The target is a Nudix hydrolase domain-containing protein from Candidatus Aenigmatarchaeota archaeon.

Target sequence: MRPIVGVGVLIIKDGKVLLGKRNEEPGKNTWSLPGGKLEFGETFEVCAKREVKEETGLDVDDLEFSSLRNDRFEKQQFVTLGLEAGKFLGEPKNKEEQITAWRWFDLNGLTDNLFPPSRNIIENFLSNKVYEVGK

Starting minibinder sequence: MKVEESQVLIESPEYLAYSVKYDGVEQNILIQLGKEEPKLFILPSEVTPKVEEFIQKLIDLFEEGNIEEIKEILEQ

Here is the predicted structure of the unmutated complex.
């Protein structure tokens, strides 16, 4: 059994993060980051840009590492790369049936109704416990 | 230096990523390769003096450019 690998993309504007309300399981009716599973042959940057464009219509760029999650369950393991978009263009719109709405949430007042993998990525982003070495 | 419960999470041209346990403490470690200069990220579940020493060893190796030794440590 191999882990499922994917991305979650942090898009931040004026202290708020973009979240979509899920319309499918797991986590139907909870709010989650835009993102999805890595497809064969694509890089993580390409995956993030593709998923965000497909789900929200936004064009993101300047993707930088933010967090790494290794979420283990009884029958599934998810390795999720959290990426922060340094910039984006456009206004979020519902592009897929799997998300019913896009909304900006205050990073200091996140909803209790947050999809747990997305909550974990956002909490890592807010944490000062990341050691970073390099330019 | 010996790690416990090592797992390679990502092996790609952009990133090398690992989950390891050292002194009973889990850490996620990522080397970013797909940019002009590489970067090292270490995300420990907690920081103790022994974990700090382990982290500092990885930092020292990275600053020396010795990514291969980092891989040897993390892929045990």
């Amino acid at each position: 059994m191999r882990p499922i690998v994917g991305v979650g993309v942090l898009i931040i504007k004026d202290g708020k993060v973009l979240l979509g309300k899920r319309n499918e399981e797991p986590g139907k009716n909870t709010w989650s980051l835009p993102g999805g599973k890595l497809e064969f042959g694509e890089t993580f940057e390409v995956c993030a840009k593709r998923e965000v464009k497909e789900e929200t219509g936004l064009d993101v760029d300047d993707l930088e590492f933010s967090s790494l999650r290794n979420d283990r369950f009884e029958k599934q393991q998810f390795v999720t790369l959290g990426l922060e978009a340094g910039k984006f263009l456009g206004e979020p719109k519902n592009k897929e049936e799997q998300i019913t709405a896009w909304r900006w949430f205050d990073l200091n007042g996140l909803t209790d109704n947050l999809f747990p993998p997305s909550r974990n990525i956002i909490e890592n982003f807010l944490s000062n416990k990341v050691y970073e070495v390099g330019k | 230096m010996k790690v416990e419960e090592s797992q390679v999470l990502i092996e790609s041209p952009e990133y090398l990523a690992y989950s390891v346990k050292y002194d009973g403490v889990e850490q996620n470690i990522l080397i970013q390769l797909g940019k002009e200069e590489p970067k090292l990220f270490i995300l420990p579940s907690e920081v103790t003096p022994k974990v700090e020493e382990f982290i500092q060893k990885l930092i020292d190796l990275f600053e020396e450019g010795n990514i291969e030794e980092i891989k040897e440590i993390l892929e045990q």

All structures and binding outcomes described here are computed predictions rather than measurements.

The first design swaps L to R at position 30 and F to L at position 62. Predicted target engagement is greatly reduced relative to the starting binder, which remains the working design. Binder L30, in the third strand, originally rests against target F65 and L68, and binder F62, in the helix, against target V133. The variant cannot be placed reliably on the target. A charge on a hydrophobic surface is a plausible cause, although the smaller side chain at 62 may contribute.

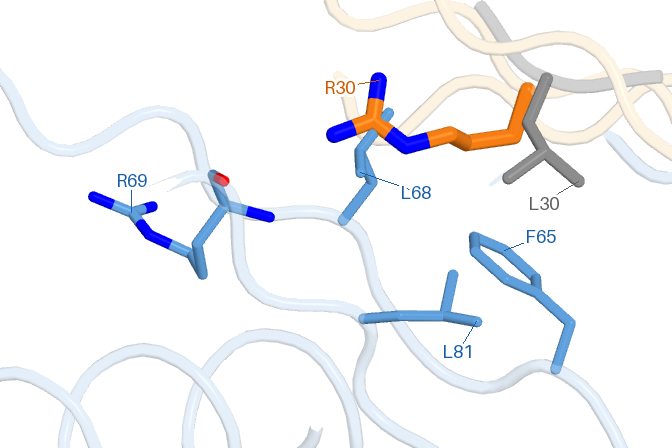
L to R at position 30, overlaid on the earlier pose near target F65, L68, R69 and L81, with the old side chain gray, the new one orange and target residues blue. These views use one predicted model apiece and draw its polar contacts as dashes; a bond that most other predictions lack is treated as absent in the text.

For I to H at position 29, the predicted outcome is essentially no change, and the swap is not kept. Either side chain at this third-strand position only grazes target L68, so little interface is at stake.

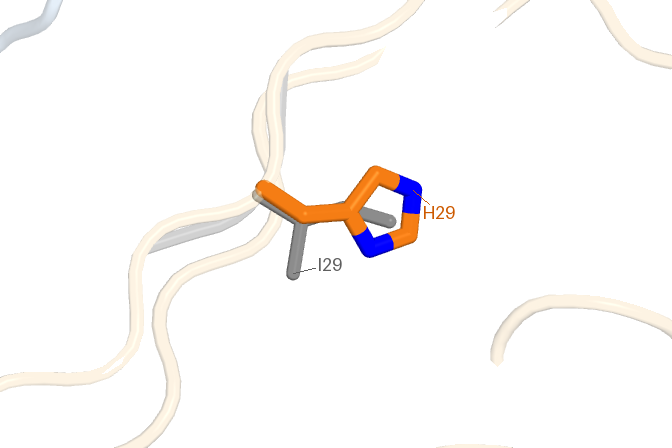
I to H at position 29, with no target residue close enough to be drawn.

Swapping E to M at position 14 and E to W at position 26 leaves the modelled complex about as stable as before, and neither is kept. In a binder loop, M14 still touches target T43 but lacks the glutamate's hydrogen bonds to the backbone of target F44 and E45. Binder Y15 gains a bond to the F44 backbone, which may compensate. In the third strand, W26 gives up a salt bridge to target R72 without finding another partner.

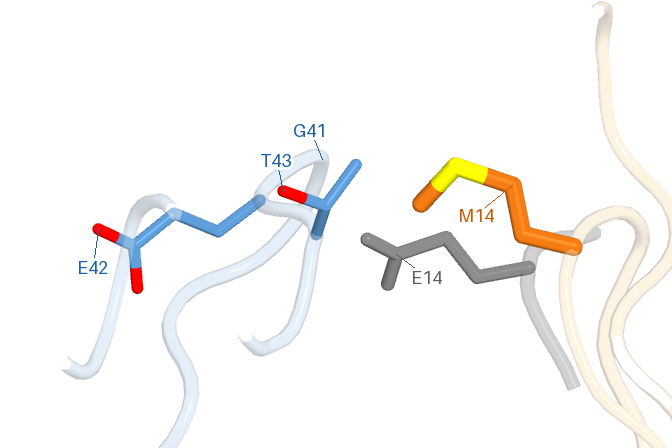
E to M at position 14 near target G41, E42 and T43, with the old binder overlaid on the new pose.

With E to W at position 26 and L to A at position 43, predicted engagement is reduced, and the working design stands. The bridge to target R72 is again lost. Binder L43, in the fourth strand, lies against target F65 and V130, whereas alanine only brushes target K129 and V130. Because W26 also appears in the preceding neutral pair, lost hydrophobic bulk at 43 is the likelier cause, though it is not isolated.

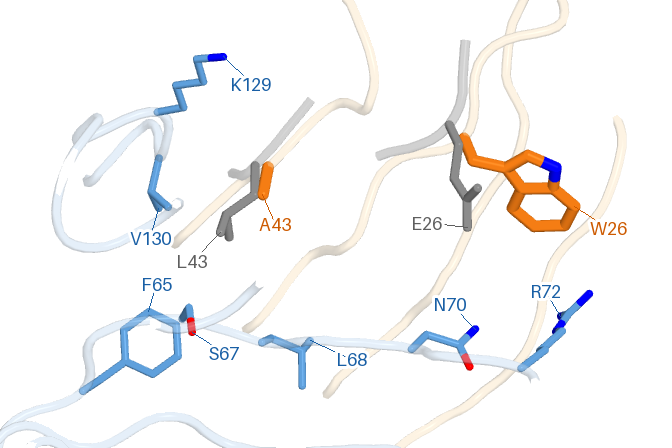
L to A at position 43 and E to W at position 26, with target F65, S67, L68, N70, R72, K129 and V130.

The next design combines E to K at position 26, L to I at position 40 and E to D at position 63. The computed outcome for engagement is a loss, and the swaps are dropped. Binder K26 cannot form a salt bridge with target R72. In the fourth strand, I40 preserves both the backbone hydrogen bond and the side-chain contact with target V133, but the shorter D63 in the helix scarcely reaches that valine. Binder E14 also loses contact with target T43 and F44, so the cost may be spread over several sites.

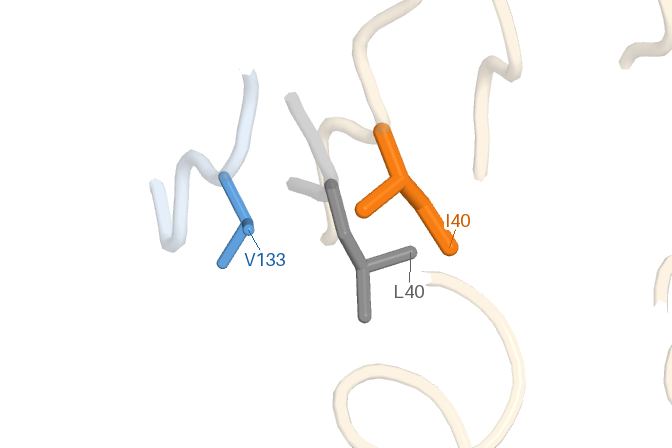
L to I at position 40 beside target V133.

Swapping E to N at position 14 and E to F at position 36 is predicted to stabilize the complex, and this becomes the working design. Both are binder loop positions. N14 releases target T43, F44 and E45, while position 36 moves from a marginal contact with target K135 to laying its ring against target E42 and T43. Binder Y15 bonds to the backbone of target F44, and binder L30 gains contact with that residue. The added nonpolar contact may explain the gain, which comes despite losing the bridge from binder E26 to target R72.

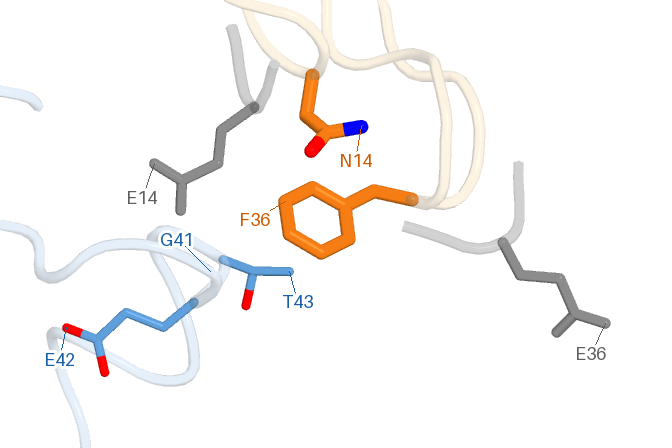
E to N at position 14 and E to F at position 36 near target G41, E42 and T43, with the old binder overlaid on the new pose.

A design with K to E at position 39, L to A at position 40 and I to Q at position 42 shows sharply reduced predicted engagement and is set aside. In the working design, binder K39 forms salt bridges with target E45 and E132, while binder L40 and I42 pair backbone to backbone with target V133 and Y131. The variant has no dependable bound structure. Charge reversal beside target glutamates is a likely factor, but the other swaps could also disturb this strand pairing.

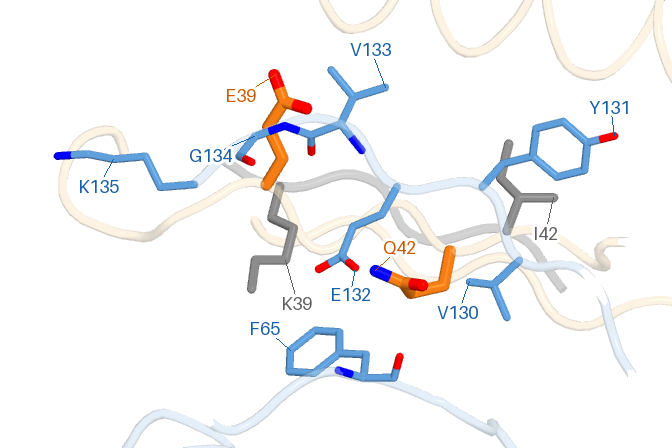
K to E at position 39 and I to Q at position 42, overlaid on the earlier pose beside target F65 and V130 through K135.

For L to Y at position 9, the predicted outcome is a large loss, and leucine stays. Binder L9, in the first strand, fits against target N70 and V79, whereas tyrosine retains only N70. The hydrogen bond from binder N28 to the backbone of target L68 also disappears, as does the contact between binder L30 and target F44. The larger ring appears to fit poorly and unsettle other parts of the interface.

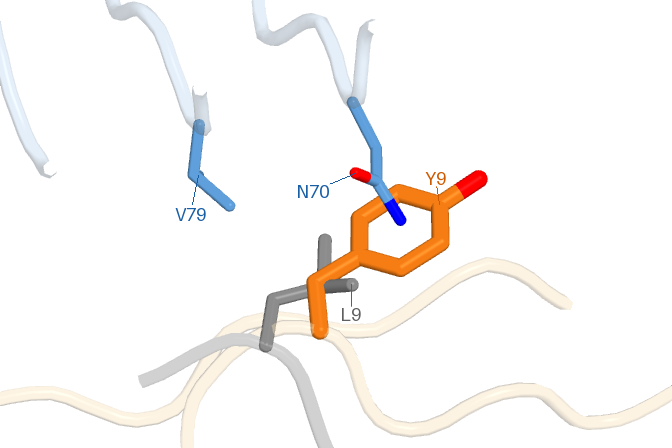
L to Y at position 9 with target N70 and V79.

Swapping L to K at position 30 and E to W at position 52 strongly destabilizes the modelled complex, and both are discarded. Binder L30 by now sits among target F44, F65 and L81. Binder E52, in the helix, makes a salt bridge to target K129 and a hydrogen bond to target Y131. As with arginine at 30, no reliable binding arrangement emerges. This is consistent with the hydrophobic patch rejecting a positive charge, although losing the polar contacts at 52 could also matter.

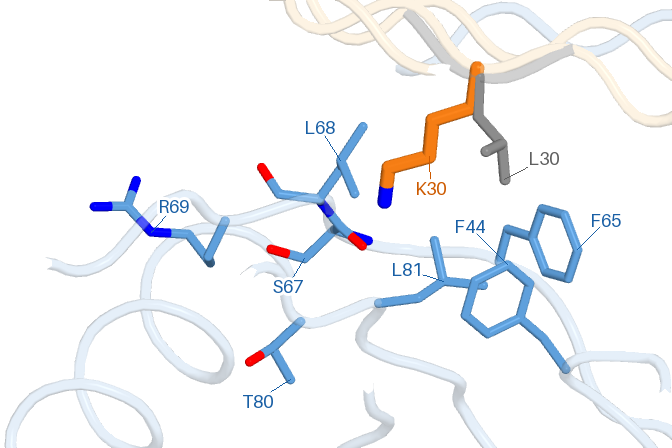
L to K at position 30, overlaid on the earlier pose near target F44, F65, L68 and L81.

With K to D at position 39 alone, predicted engagement falls far below that of the working design, which is retained. Binder K39 bridges to target E45 and E132 and lies along target F65 and K135. Aspartate instead brings a negative charge close to E132, and binder F41 loses contact with target S66, S67 and V130. The result suggests that this acidic site needs a long, positively charged partner.

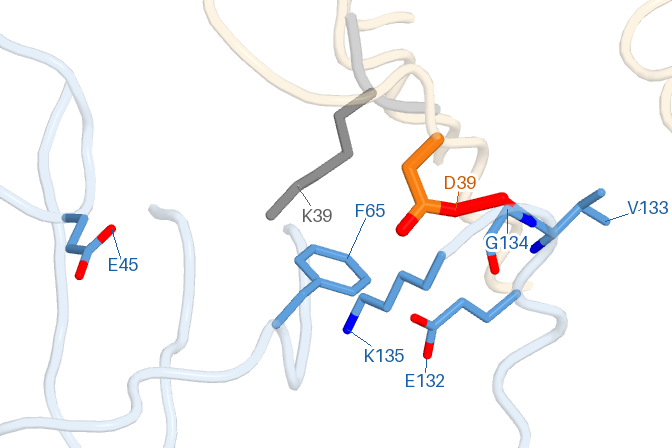
K to D at position 39 with target E45, F65, E132 and K135.

For S to E at position 19, the computed outcome for engagement is an improvement, and the swap enters the working design. Binder S19, in the second strand, has no consistent target partner, whereas glutamate accepts a hydrogen bond from target N70. The longer polar side chain seems to add a contact without displacing others.

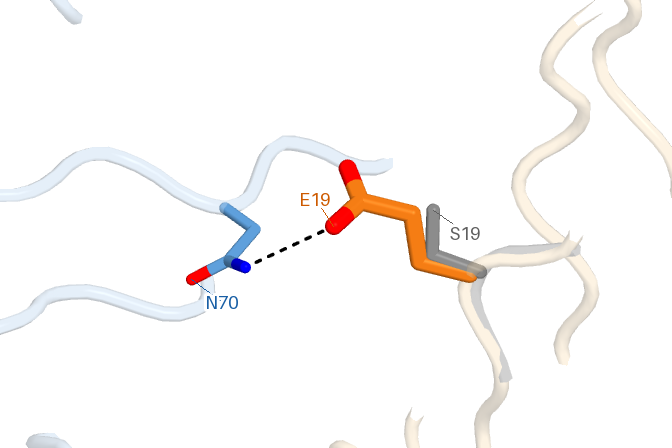
S to E at position 19 beside target N70.

The combination of F to I at position 36, I to V at position 42 and S to V at position 45 is predicted to destabilize the complex severely and is not adopted. Binder I36 loses the ring's contact with target E42 and hardly reaches target T43. Binder V42 keeps the backbone bond to target Y131, and V45, in a loop, gains a backbone bond to target K129. Elsewhere, binder L30 loses target F44 and binder K39 loses its bridge to target E45. These losses may outweigh the gains, but no single swap can be held responsible.

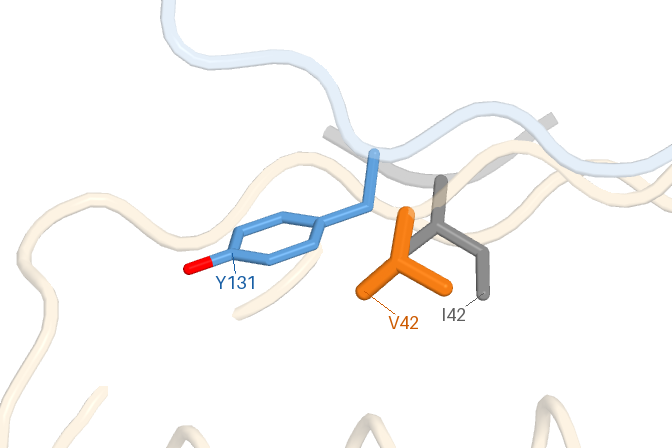
I to V at position 42 beside target Y131.

With E to T at position 19 and P to F at position 38, predicted engagement is much reduced, and the working design is unchanged. Binder T19 still hydrogen-bonds to target N70. Binder P38, in a loop, only skims target V133 through K135, while F38 forms a backbone bond with V133. Farther away, binder I10 trades target V5 and V79 for F44. Removing proline may alter the loop's shape, but the contacts do not clearly explain so large a loss.

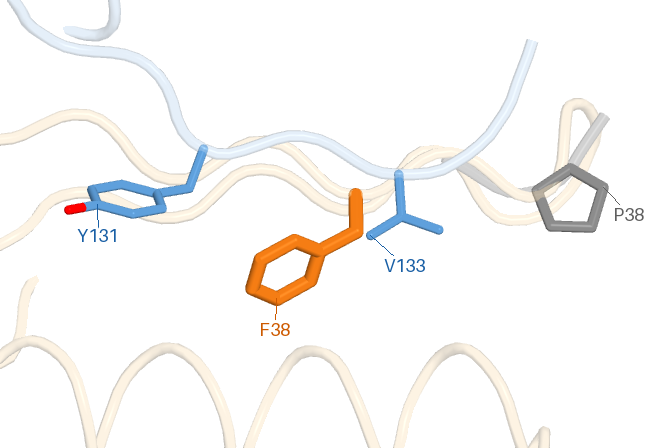
P to F at position 38 near target Y131 and V133, with the old binder overlaid on the new pose.

For K to E at position 21, L to M at position 43 and Q to N at position 76, the predicted outcome is an improvement, and all are carried forward. Binder positions 21 and 76 make no lasting target contact before or after. Binder M43 keeps the leucine's contacts with target S67, N124 and N128 and adds V130. A long, flexible hydrophobic side chain may fill this site better, in keeping with the earlier alanine result, although the other swaps could act indirectly.

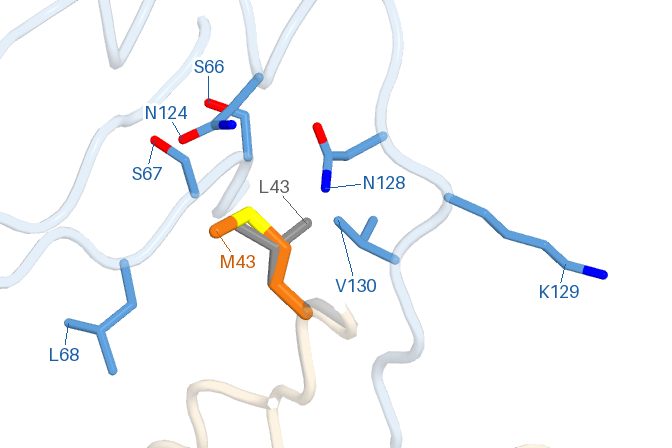
L to M at position 43 with target S67, N124, N128 and V130.

Swapping I to Y at position 10 and K to H at position 39 greatly destabilizes the modelled complex, and neither is kept. In the first strand, binder Y10 retains target V5 but exchanges V79 for target L38 and F44. Binder H39 hydrogen-bonds to target E132 but lacks the lysine's salt bridges and its contact with target F65. A shorter, mostly neutral side chain probably suits this acidic site poorly, though the tyrosine may share the cost.

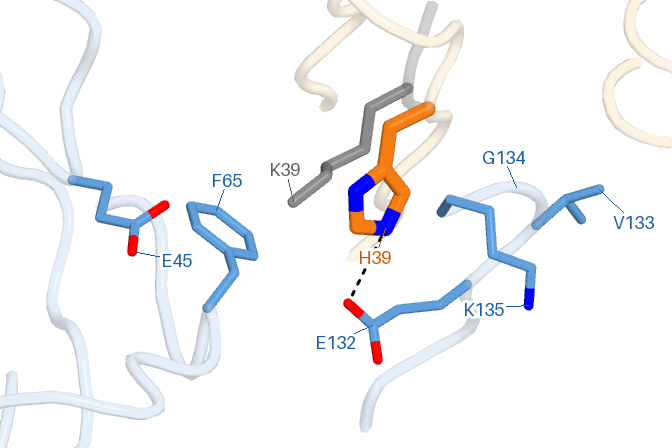
K to H at position 39 with target E45, F65, E132 and K135.

With F to L at position 41, predicted engagement is reduced, and phenylalanine stays. Binder F41, in the fourth strand, spans target F65, S66, S67 and V130. Leucine keeps F65 and V130 and touches target E132 but no longer reaches the serines. Binder K39 also loses its bridge to target E45, suggesting that the broad ring both covers this surface and helps position its neighbors.

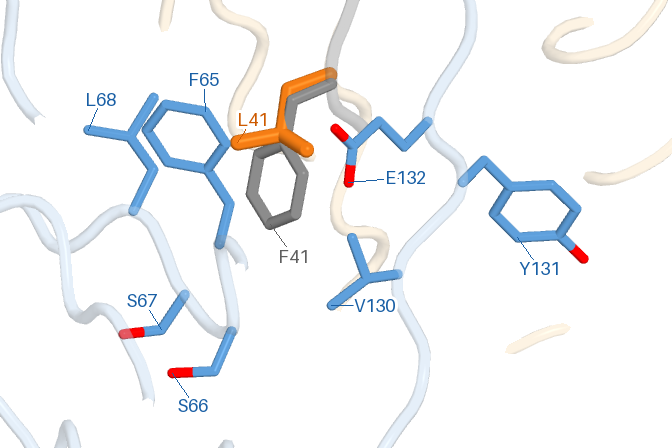
F to L at position 41 with target F65, S66, S67, V130 and E132.

The best design overall carries E to N at position 14, S to E at position 19, K to E at position 21, E to F at position 36, L to M at position 43 and Q to N at position 76. Its interface is modelled with confidence, and its predicted engagement is far better than at the start.

Final sequence: MKVEESQVLIESPNYLAYEVEYDGVEQNILIQLGKFEPKLFIMPSEVTPKVEEFIQKLIDLFEEGNIEEIKEILEN

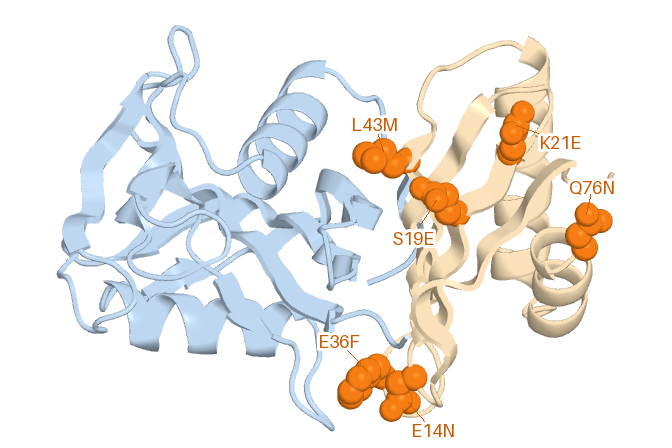
The final complex, with the target pale blue, the binder pale orange and side chains that differ from the start shown as orange spheres.

The predictions favor a binder whose fourth strand pairs with target Y131 and V133 through the backbone at positions 42 and 40. Along that strand, they favor lysine at 39 for target E45 and E132, an aromatic ring at 41 over target F65 through S67, and a long hydrophobic side chain at 43 reaching target V130. Binder L30 covers the hydrophobic patch of target F44, F65 and L81, while L9 and I10 supply aliphatic contacts around target V79. Glutamate at 19 provides a hydrogen bond to target N70, and phenylalanine at 36 accompanies the better designs, resting against target E42 and T43. The binder helix completes the interface, with E52 meeting target K129 and Y131, and I59, F62 and E63 meeting target V133.

Single swaps argue most directly against a negative charge at 39, tyrosine at 9 and replacing the ring at 41 with leucine. Combined swaps also caution against positive charge at 30, histidine at 39 and alanine at 43. Binder positions 14 and 29 appear more tolerant, and the salt bridge from position 26 to target R72 appears dispensable for predicted binding.